Antibody Fv designs against an AsnC family transcriptional regulator

The target is an AsnC family transcriptional regulator from Robiginitomaculum sp.

Target sequence: MSAALDKLDVKILDVIQHDASLNSKSIGERVGLSSSPCYRRIKRMEDDGIVEQRVARLSRRDLGFRFGAFVEIKLKQPNYNNIIMFELAMLALPEVLLCRGVSGDVDFILHVVTLELSQFDVFLHSNILSMDIVSGVSSRVIVRCTKDSVVLPLKYIDV

Starting Fv, numbered sequentially along each chain: VH: EVQLVESGGGLVQPGGSLRLSCAASGFRRRSLVHHWVRQAPGKGLEWVASIILYYDQAYYADSVKGRFTISADTSKNTAYLQMNSLRAEDTAVYYCARNSYGGSGLAMAYWGQGTLVTVSS VL: DIQMTQSPSSLSASVGDRVTITCRASQSNINGAAWYQQKPGKAPKLLIYSNSYLASGVPSRFSGSRSGTDFTLTISSLQPEDFATYYCQQLNDPPIWTFGQGTKVEIK

Backbone model:
């Protein structure tokens, strides 16, 4: 696997993580490459999995997703099978934006979004509290979203 | 366009072996779960085996446990089903299937065209 | 052992009819059902996942619901392209995927 990055690759990544709509010519102009070598570098990084996807970020507020919570989950028995079953169930739920296994006194933290509180309550009872393997659920309602970034601090990469 | 293409089916005698392959193309993200599902002529769907790649964990229907082995090669984006000690009741069209992140949950969102396995003397 | 009992095994209906197909699971702790459509000589096609979520590109006349261990697929106004065989499917604990035996929907 020839996944070694050079300084131009990192500059390209920094450009595209801030604006994925730019074409290879525009990206090249910003990093000092012509269109063709810029395209080849981007294609390589996509094929290698370094660029996972190019997607739009949507405004949850403007689209009416006004309720969000972090949900802490405790399993009755956090054995390997129950962990797999819980994670598979969360993959099935479009309201669950994130599912993270964590260390400490709970087993998972979810990020759940709905249009309103009543939908969140229905969501929990129908999909989480109904699961036999779940022993505890604690919700932390999100009251303010000051920062929600996927931008990586690429200056820390030693190339 | 996402595609799954099965290959490796054919005619085999009882007690024989076959290896099925499922080559994938057009996927933007690696699937979490790869499945094999079979359908005997004129019959319903029967789940055969699944592998959960993140855990490298395979699960099998009781009817094939100990005889069939599912595996995957993520570098080739291909899943396999090794079928040993084949019996007449294993005769079926074999489909591979995969889930889709964010668009189908755990459900089998993508299916191949199927490959026929016939086990007879 | 988790079993999915699908009913009816077949039905005859006319264009415009409301069609209801039921699956009953043998255990109460199943995490959700999916529904598939299959036409002769073709691979199955996903319609519904997680009980009630419509798969991409599936017409809104299809809907799914759950009540306890009973899962229901409903076609609100049957169209000519809907004559097919329908299967329910669930993921169980431990992880096994179980299909119902199928329901064939035929022209009356």
């Amino acid at each position: 696997m020839s996944a070694a990055l050079d300084k131009l690759d990192v500059k390209i990544l920094d450009v595209i993580q801030h604006d994925a709509s730019l074409n290879s010519k525009s990206i090249g102009e910003r990093v000092g490459l012509s269109s063709s070598p810029c395209y080849r570098r981007i294609k390589r990084m996509e094929d290698d999995g370094i660029v996972e996807q190019r997607v739009a970020r949507l405004s949850r507020r403007d689209l009416g997703f006004r309720f969000g919570a972090f949900v802490e989950i405790k399993l009755k028995q956090p054995n390997y099978n129950n962990i797999i079953m819980f994670e598979l169930a969360m993959l099935a739920l479009p309201e669950v934006l994130l599912c993270r296994g964590v260390s400490g006194d709970v087993d998972f933290i979810l990020h759940v979004v709905t249009l309103e509180l009543s939908q969140f309550d229905v969501f929990l009872h129908s999909n989480i509290l109904s699961m036999d393997i779940v022993s505890g659920v604690s919700s932390r309602v999100i009251v303010r979203c000051t920062k929600d970034s996927v931008v990586l601090p690429l200056k820390y990469i030693d190339v | 366009e996402v595609q799954l293409v099965e290959s490796g089916g054919g005619l085999v005698q009882p007690g024989g072996s076959l290896r099925l392959s499922c080559a994938a193309s057009g996927f933007r993200r690696r699937s979490l779960v790869h499945h094999w599902v079979r359908q005997a002529p004129g019959k319903g769907l029967e789940w055969v085996a699944s592998i959960i790649l993140y855990y490298d964990q395979a699960y099998y229907a009781d009817s094939v446990k100990g005889r069939f082995t599912i595996s995957a090669d993520t570098s080739k984006n291909t899943a396999y089903l090794q079928m040993n000690s084949l019996r007449a009741e294993d005769t079926a069209v074999y489909y591979c299937a995969r889930n889709s992140y964010g668009g189908s949950g755990l459900a089998m969102a993508y299916w191949g065209q199927g490959t026929l396995v016939t086990v007879s003397s | 052992d988790i079993q999915m009992t699908q009913s009816p095994s077949s039905l005859s209906a006319s264009v415009g009819d409301r069609v209801t197909i039921t699956c009953r699971a043998s255990q109460s702790n199943i995490n959700g059902a999916a529904w598939y459509q299959q036409k002769p000589g073709k691979a199955p096609k996903l319609l519904i996942y997680s009980n009630s979520y419509l798969a991409s590109g599936v017409p809104s006349r299809f809907s799914g619901s759950r009540s306890g261990t009973d899962f229901t697929l409903t076609i609100s106004s049957l169209q000519p392209e809907d004559f097919a065989t329908y299967y329910c499917q669930q993921l169980n604990d431990p992880p096994i995927w179980t299909f119902g035996q199928g329901t064939k929907v035929e022209i009356k």

All structures and binding changes described here are computed predictions, and none has been measured.

The first design makes the swap heavy-chain Y55F in CDR-H2. The tyrosine lies against target Y80, I84 and E87, with a backbone hydrogen bond to Y80 and a side-chain one to E87. The predicted effect is unfavorable for binding, so the starting Fv remains the parent sequence, the best so far and the basis for the next design. Phenylalanine keeps everything except the bond to target E87, which suggests that the hydroxyl is valuable as a donor to that carboxylate.

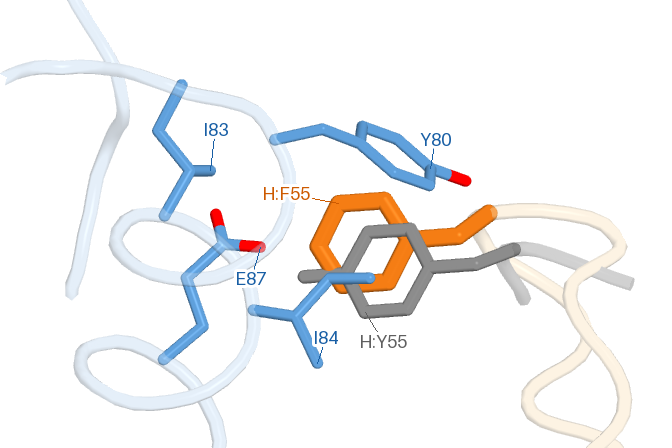
Heavy-chain Y55F beside target Y80, I83, I84 and E87, with the old side chain gray, the new one orange and target residues blue. Throughout, dashed lines are the polar contacts of just the one model drawn; the text follows the consensus of the predictions, so the two can differ.

The next design combines heavy-chain V33H with light-chain D93L, P94L and P95S. The valine has no steady target contact. All three light-chain residues meet target M85, P94 only faintly, and D93 also hydrogen-bonds to target N81. With these swaps, the Fv is predicted to bind far more loosely. No reliable pose emerges. Replacing two prolines may loosen CDR-L3, but no single swap can be blamed.

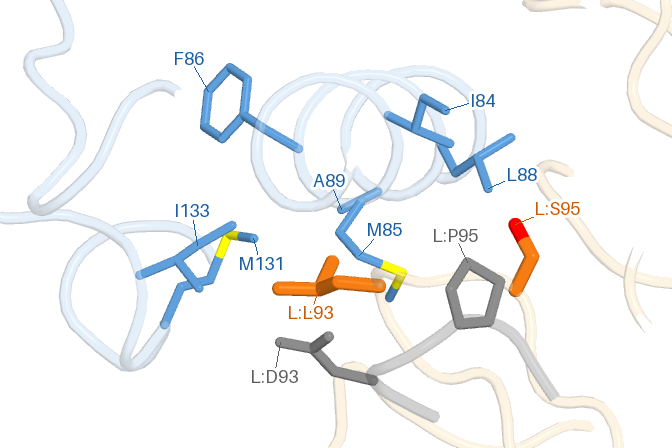
Light-chain D93L and P95S overlaid on the parent's pose, near target I84, M85, L88 and A89.

Heavy-chain Y55K comes with light-chain S50D, Y53L and P95S. Besides the tyrosine at target E87 and the proline at target M85, this changes two CDR-L2 residues: S50 hydrogen-bonds to the backbone of target A92, while Y53 rests on target P94 and hydrogen-bonds to target E95. The modelled interaction loses much of its strength against the parent sequence. The Fv cannot be placed with confidence, perhaps because contacts in three loops are disturbed together.

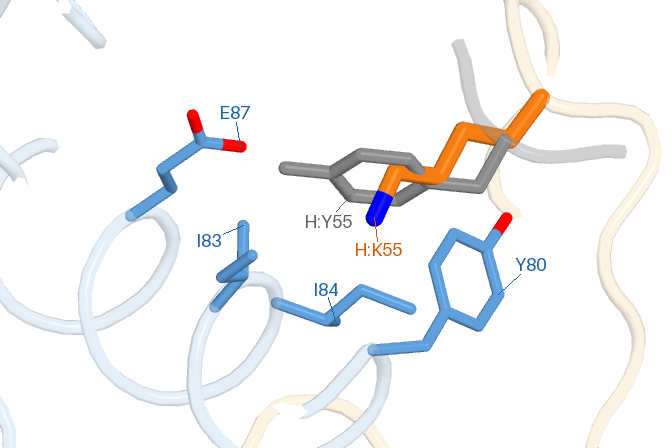
Heavy-chain Y55K overlaid on the parent's pose, with target Y80, I83, I84 and E87.

Heavy-chain L106N replaces a CDR-H3 leucine that sits against target L88 and L91. The computed effect is strongly favorable for binding, and this design becomes the parent sequence. The asparagine only grazes target L88, and contacts shift elsewhere. Heavy-chain I52 moves from target L88 to I84, heavy-chain Q57 joins it there, and heavy-chain Y55 reaches target I83. Heavy-chain L32 leaves target L91, and light-chain Y53 loses its bond to target E95. The smaller, polar side chain may let CDR-H2 settle better against the target helix.

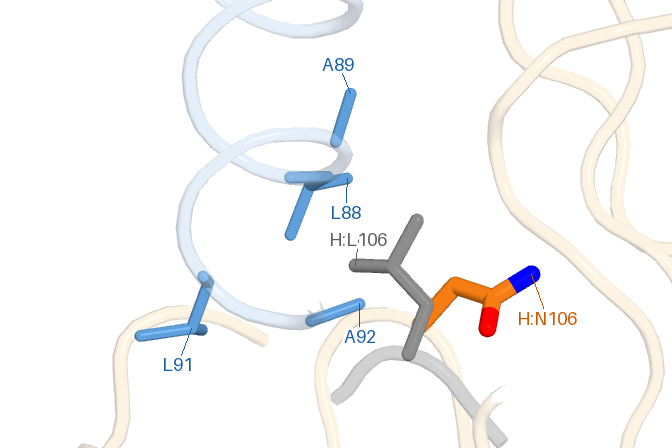
Heavy-chain L106N with target L88, A89, L91 and A92.

Light-chain L91Y changes a CDR-L3 leucine that now touches target M85 and L88. Once the tyrosine is in place, the Fv is expected to bind much more loosely. There is no dependable pose to inspect, but a rigid ring with a hydroxyl may be too bulky for this nonpolar spot.

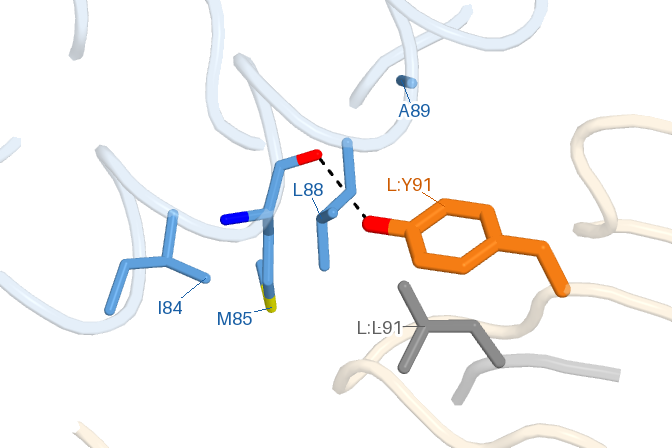
Light-chain L91Y with target I84, M85, L88 and A89.

Another design joins heavy-chain R28K, I52V and G103F to light-chain P95K. On the target, the arginine brushes G49, V51 and E52, the isoleucine rests on I84, the glycine skims L91, and the proline lies against N81 and M85. The predicted interaction is far weaker than that of the parent sequence. Heavy-chain K28, V52 and F103 contact target E52, I84 and Q53 respectively, while light-chain K95 hardly reaches target N81. Light-chain N31 and D93 lose contacts with target A89 and M85, though light-chain I30 and P94 move onto those residues. A charged, flexible lysine may suit the proline's site poorly, but its effect is not isolated.

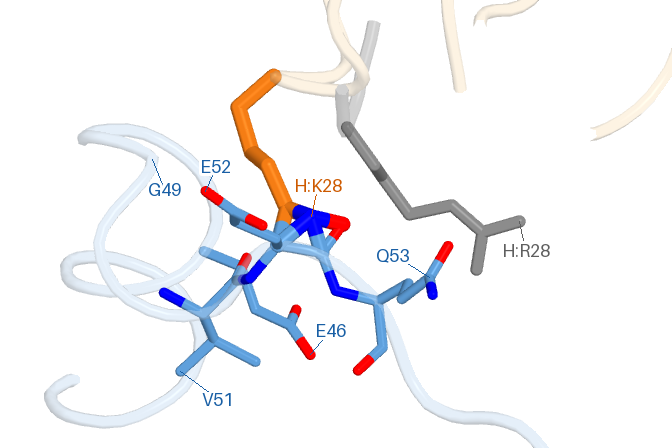
Heavy-chain R28K with target E46, G49, V51, E52 and Q53.

Heavy-chain G105D alters a CDR-H3 glycine in faint contact with target L88, L91 and A92. The modelled effect is strongly unfavorable for binding. No trustworthy pose results. Aspartate probably finds little room among these nonpolar residues and no partner for its charge.

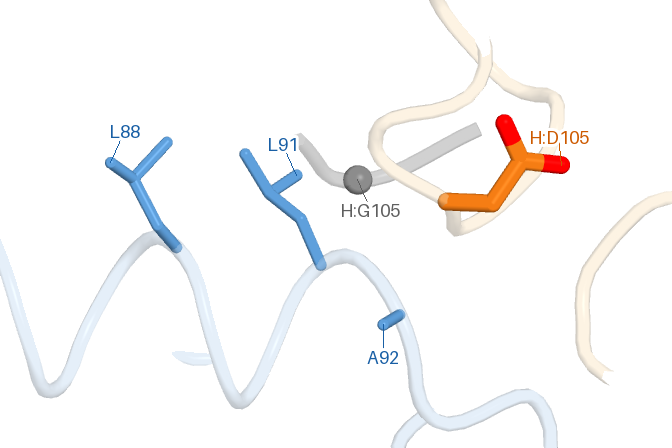
Heavy-chain G105D with target L88, L91 and A92.

Light-chain P94F replaces a proline that only brushes target N81 and M85. With this swap, the Fv is predicted to bind far more loosely. Its placement is uncertain, and the proline's slight contacts do not explain the loss. Its role may be to hold CDR-L3 in shape.

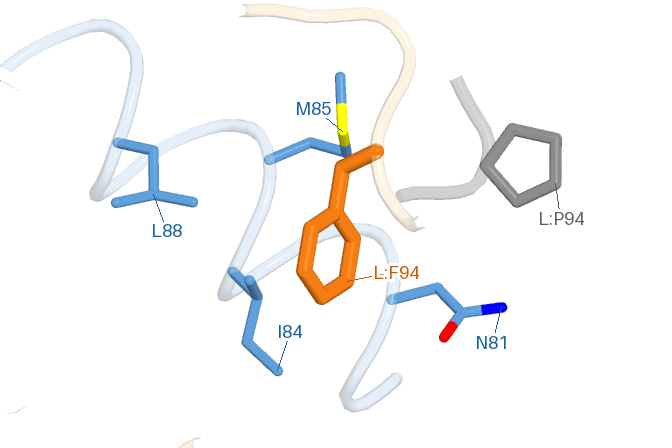
Light-chain P94F overlaid on the parent's pose, with target N81, I84, M85 and L88.

Heavy-chain R29S changes a CDR-H1 arginine that lies along target E52 and Q53, forming a salt bridge with the first and a hydrogen bond with the second. The computed interaction loses strength against the parent sequence. Serine makes no lasting contact, and light-chain N31 also lets go of target A89. A short, neutral side chain presumably lacks the reach and charge that this acidic patch rewards.

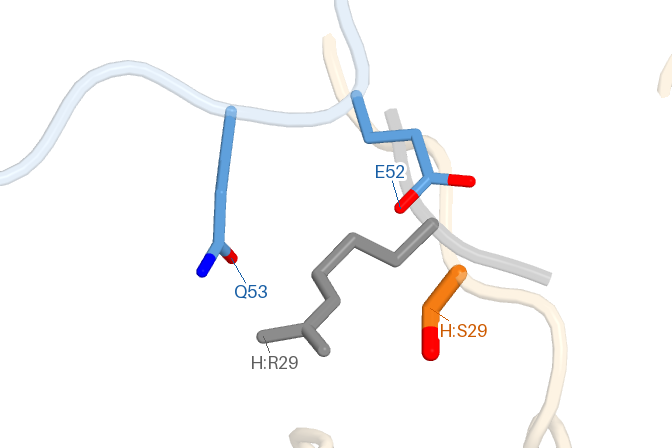
Heavy-chain R29S with target E52 and Q53.

Light-chain P95F replaces the proline against target N81 and M85. The predicted effect is unfavorable for binding. Phenylalanine keeps both contacts and adds target I84 and L88, while heavy-chain L32 and N106 gain contact with target L91 and L88 respectively. However, heavy-chain Y59 loses target I84 and light-chain W97 loses target L88. The ring seems to displace neighbors from surface they already cover.

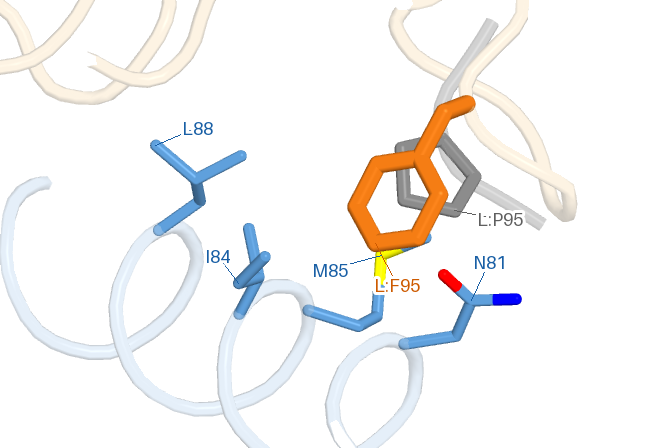
Light-chain P95F with target N81, I84, M85 and L88.

Heavy-chain R28N and G105Q come with light-chain N31D and L91F. The arginine and glycine touch the target only lightly, around its E52 and L91 respectively. Light-chain N31 rests on target A89 and hydrogen-bonds to its backbone, and light-chain L91 meets target M85 and L88. Once these swaps are made, the Fv is expected to bind much more loosely. No pose is reliable. Crowding at heavy-chain 105 and light-chain 91 would fit the earlier single swaps, though the causes cannot be separated here.

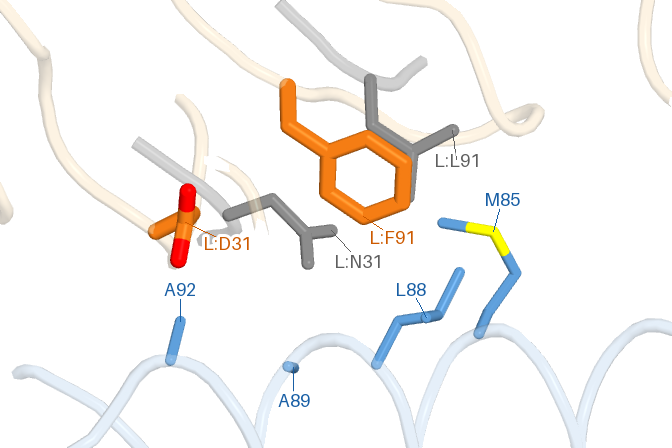
Light-chain N31D and L91F with target M85, L88, A89 and A92.

Heavy-chain G105V puts a nonpolar side chain on the glycine next to target L88, L91 and A92. The modelled interaction is far weaker than that of the parent sequence, and the Fv finds no convincing placement. Since valine and aspartate fare alike, the likely issue is space or a backbone shape that needs glycine, rather than charge alone.

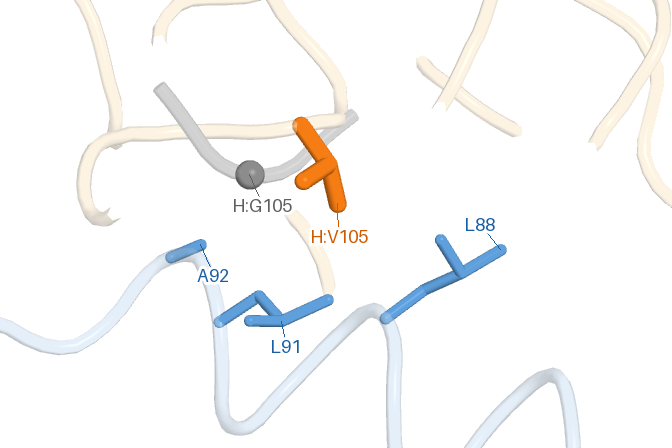
Heavy-chain G105V with target L88, L91 and A92.

The next design combines heavy-chain R28N and N99L with light-chain S50M and W97V. On the target, the arginine skims the loop around E52, the asparagine grazes L88 and L91, the serine bonds to the A92 backbone, and the tryptophan lies on L88. The computed effect is unfavorable for binding. The pose shifts: heavy-chain N28 just reaches target E52, heavy-chain L99 and light-chain V97 make no steady contact, and light-chain M50 rests on target A92 and L93 without the hydrogen bond. Light-chain Y53 gains target L93 and E95, while CDR-H2 loses contacts with target I83 and I84. The Fv may be tipping away from that end of the helix, though no one swap can be singled out.

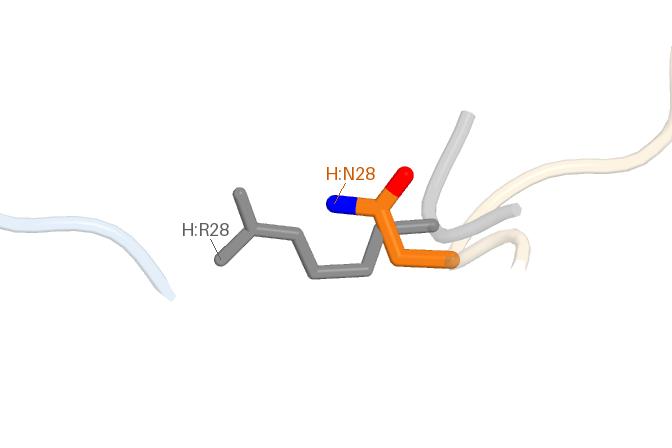
Heavy-chain R28N with the parent overlaid on the new pose and no target residue close enough to draw.

Heavy-chain L32Y changes a CDR-H1 leucine that scarcely reaches target L88. With the tyrosine, the Fv is predicted to bind more tightly, and the swap joins heavy-chain L106N in the parent sequence. The new side chain lies against target E87, L88 and L91 and hydrogen-bonds to E87. Tyrosine probably suits this mixed surface because its ring covers the leucines while its hydroxyl pairs with the acid.

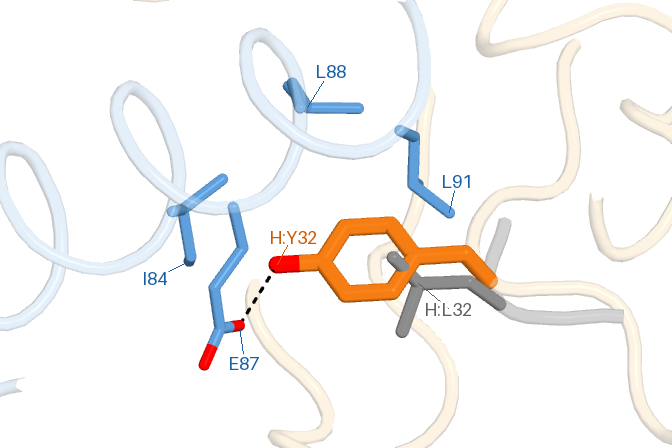
Heavy-chain L32Y with target I84, E87, L88 and L91.

Heavy-chain R28N and H34S come with light-chain G32F and D93Y. In this parent the arginine contacts target E46 and E52, with a salt bridge to E46. The aspartate rests on target M85, and the histidine and glycine have no steady contact. The modelled interaction gains strength over the parent sequence, and all four swaps carry forward. Light-chain F32 covers target A89, A92 and L93, and light-chain Y93 lies on target N81 and M85 and hydrogen-bonds to N82. Heavy-chain S34 stays out of contact and N28 only brushes target E52 and Q53, while heavy-chain F27 settles onto target E46, V51 and E52. Heavy-chain R29 no longer lies against target E52, nor light-chain I30 against target M131. The new aromatic contacts plausibly outweigh the losses, but the credit belongs to the set.

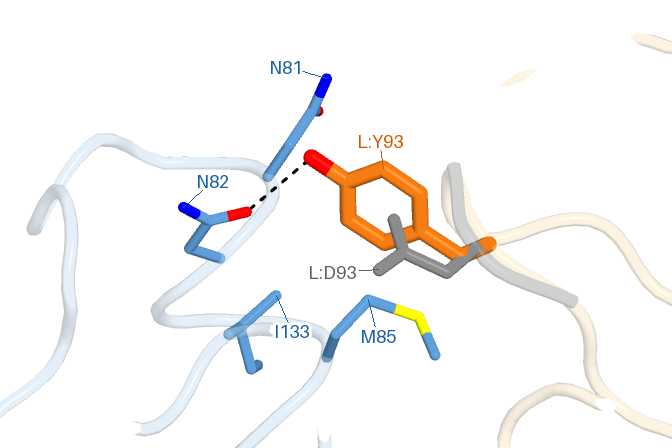
Light-chain D93Y with target N81, N82, M85 and I133.

Heavy-chain Y32L returns to leucine where the tyrosine contacts target E87, L88 and L91. The predicted effect is strongly unfavorable for binding. Leucine keeps only target L91, and heavy-chain F27 loses target V51, E52 and Q53. This suggests that the tyrosine both bonds to target E87 and helps position the rest of CDR-H1.

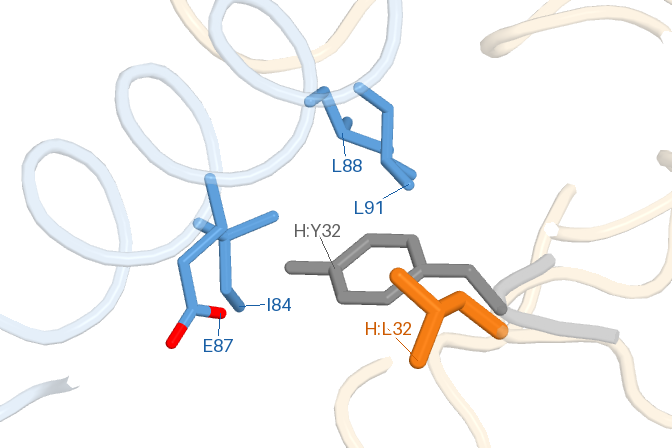
Heavy-chain Y32L with target I84, E87, L88 and L91.

The best design overall carries heavy-chain R28N, L32Y, H34S and L106N with light-chain G32F and D93Y. It is predicted to bind far more tightly than the starting Fv, and its interface is modelled with confidence.

Final Fv: VH: EVQLVESGGGLVQPGGSLRLSCAASGFNRRSYVSHWVRQAPGKGLEWVASIILYYDQAYYADSVKGRFTISADTSKNTAYLQMNSLRAEDTAVYYCARNSYGGSGNAMAYWGQGTLVTVSS VL: DIQMTQSPSSLSASVGDRVTITCRASQSNINFAAWYQQKPGKAPKLLIYSNSYLASGVPSRFSGSRSGTDFTLTISSLQPEDFATYYCQQLNYPPIWTFGQGTKVEIK

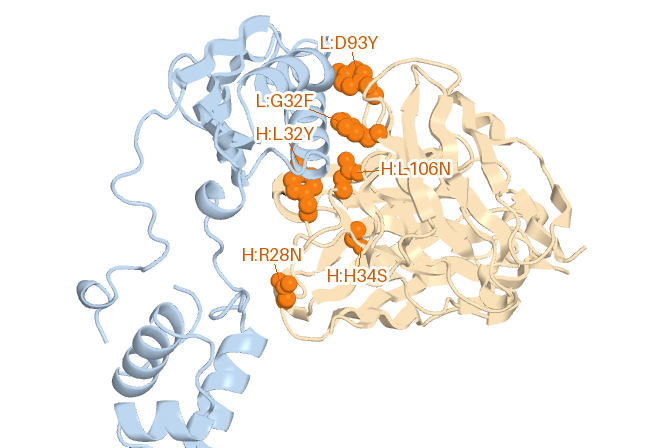
The final complex, with the target pale blue, the Fv pale orange and side chains that differ from the start as orange spheres.

The predictions favor a binder that covers the target helix from Y80 to A92 with nonpolar side chains and hydrogen-bonds along its edges. Heavy-chain 32 and 55 do best as tyrosines, both bonding to target E87, while heavy-chain I52, Q57 and Y59 surround target I84. At heavy-chain 106, asparagine is preferred to leucine and ends up bonded to the backbone of target L88. Light-chain L91, P95 and W97 cover the patch around target M85 and L88, and light-chain S50 bonds to the backbone of target A92. Aromatic residues at light-chain 32 and 93 are favored as part of a combined change. At a second patch, target E46 to R54, heavy-chain F27 supplies a ring and heavy-chain R29 and R30 supply long, basic side chains.

The predictions argue against adding a side chain at heavy-chain G105, putting a ring at light-chain 91, replacing light-chain P94 or P95, shortening heavy-chain R29, or giving up either tyrosine at target E87.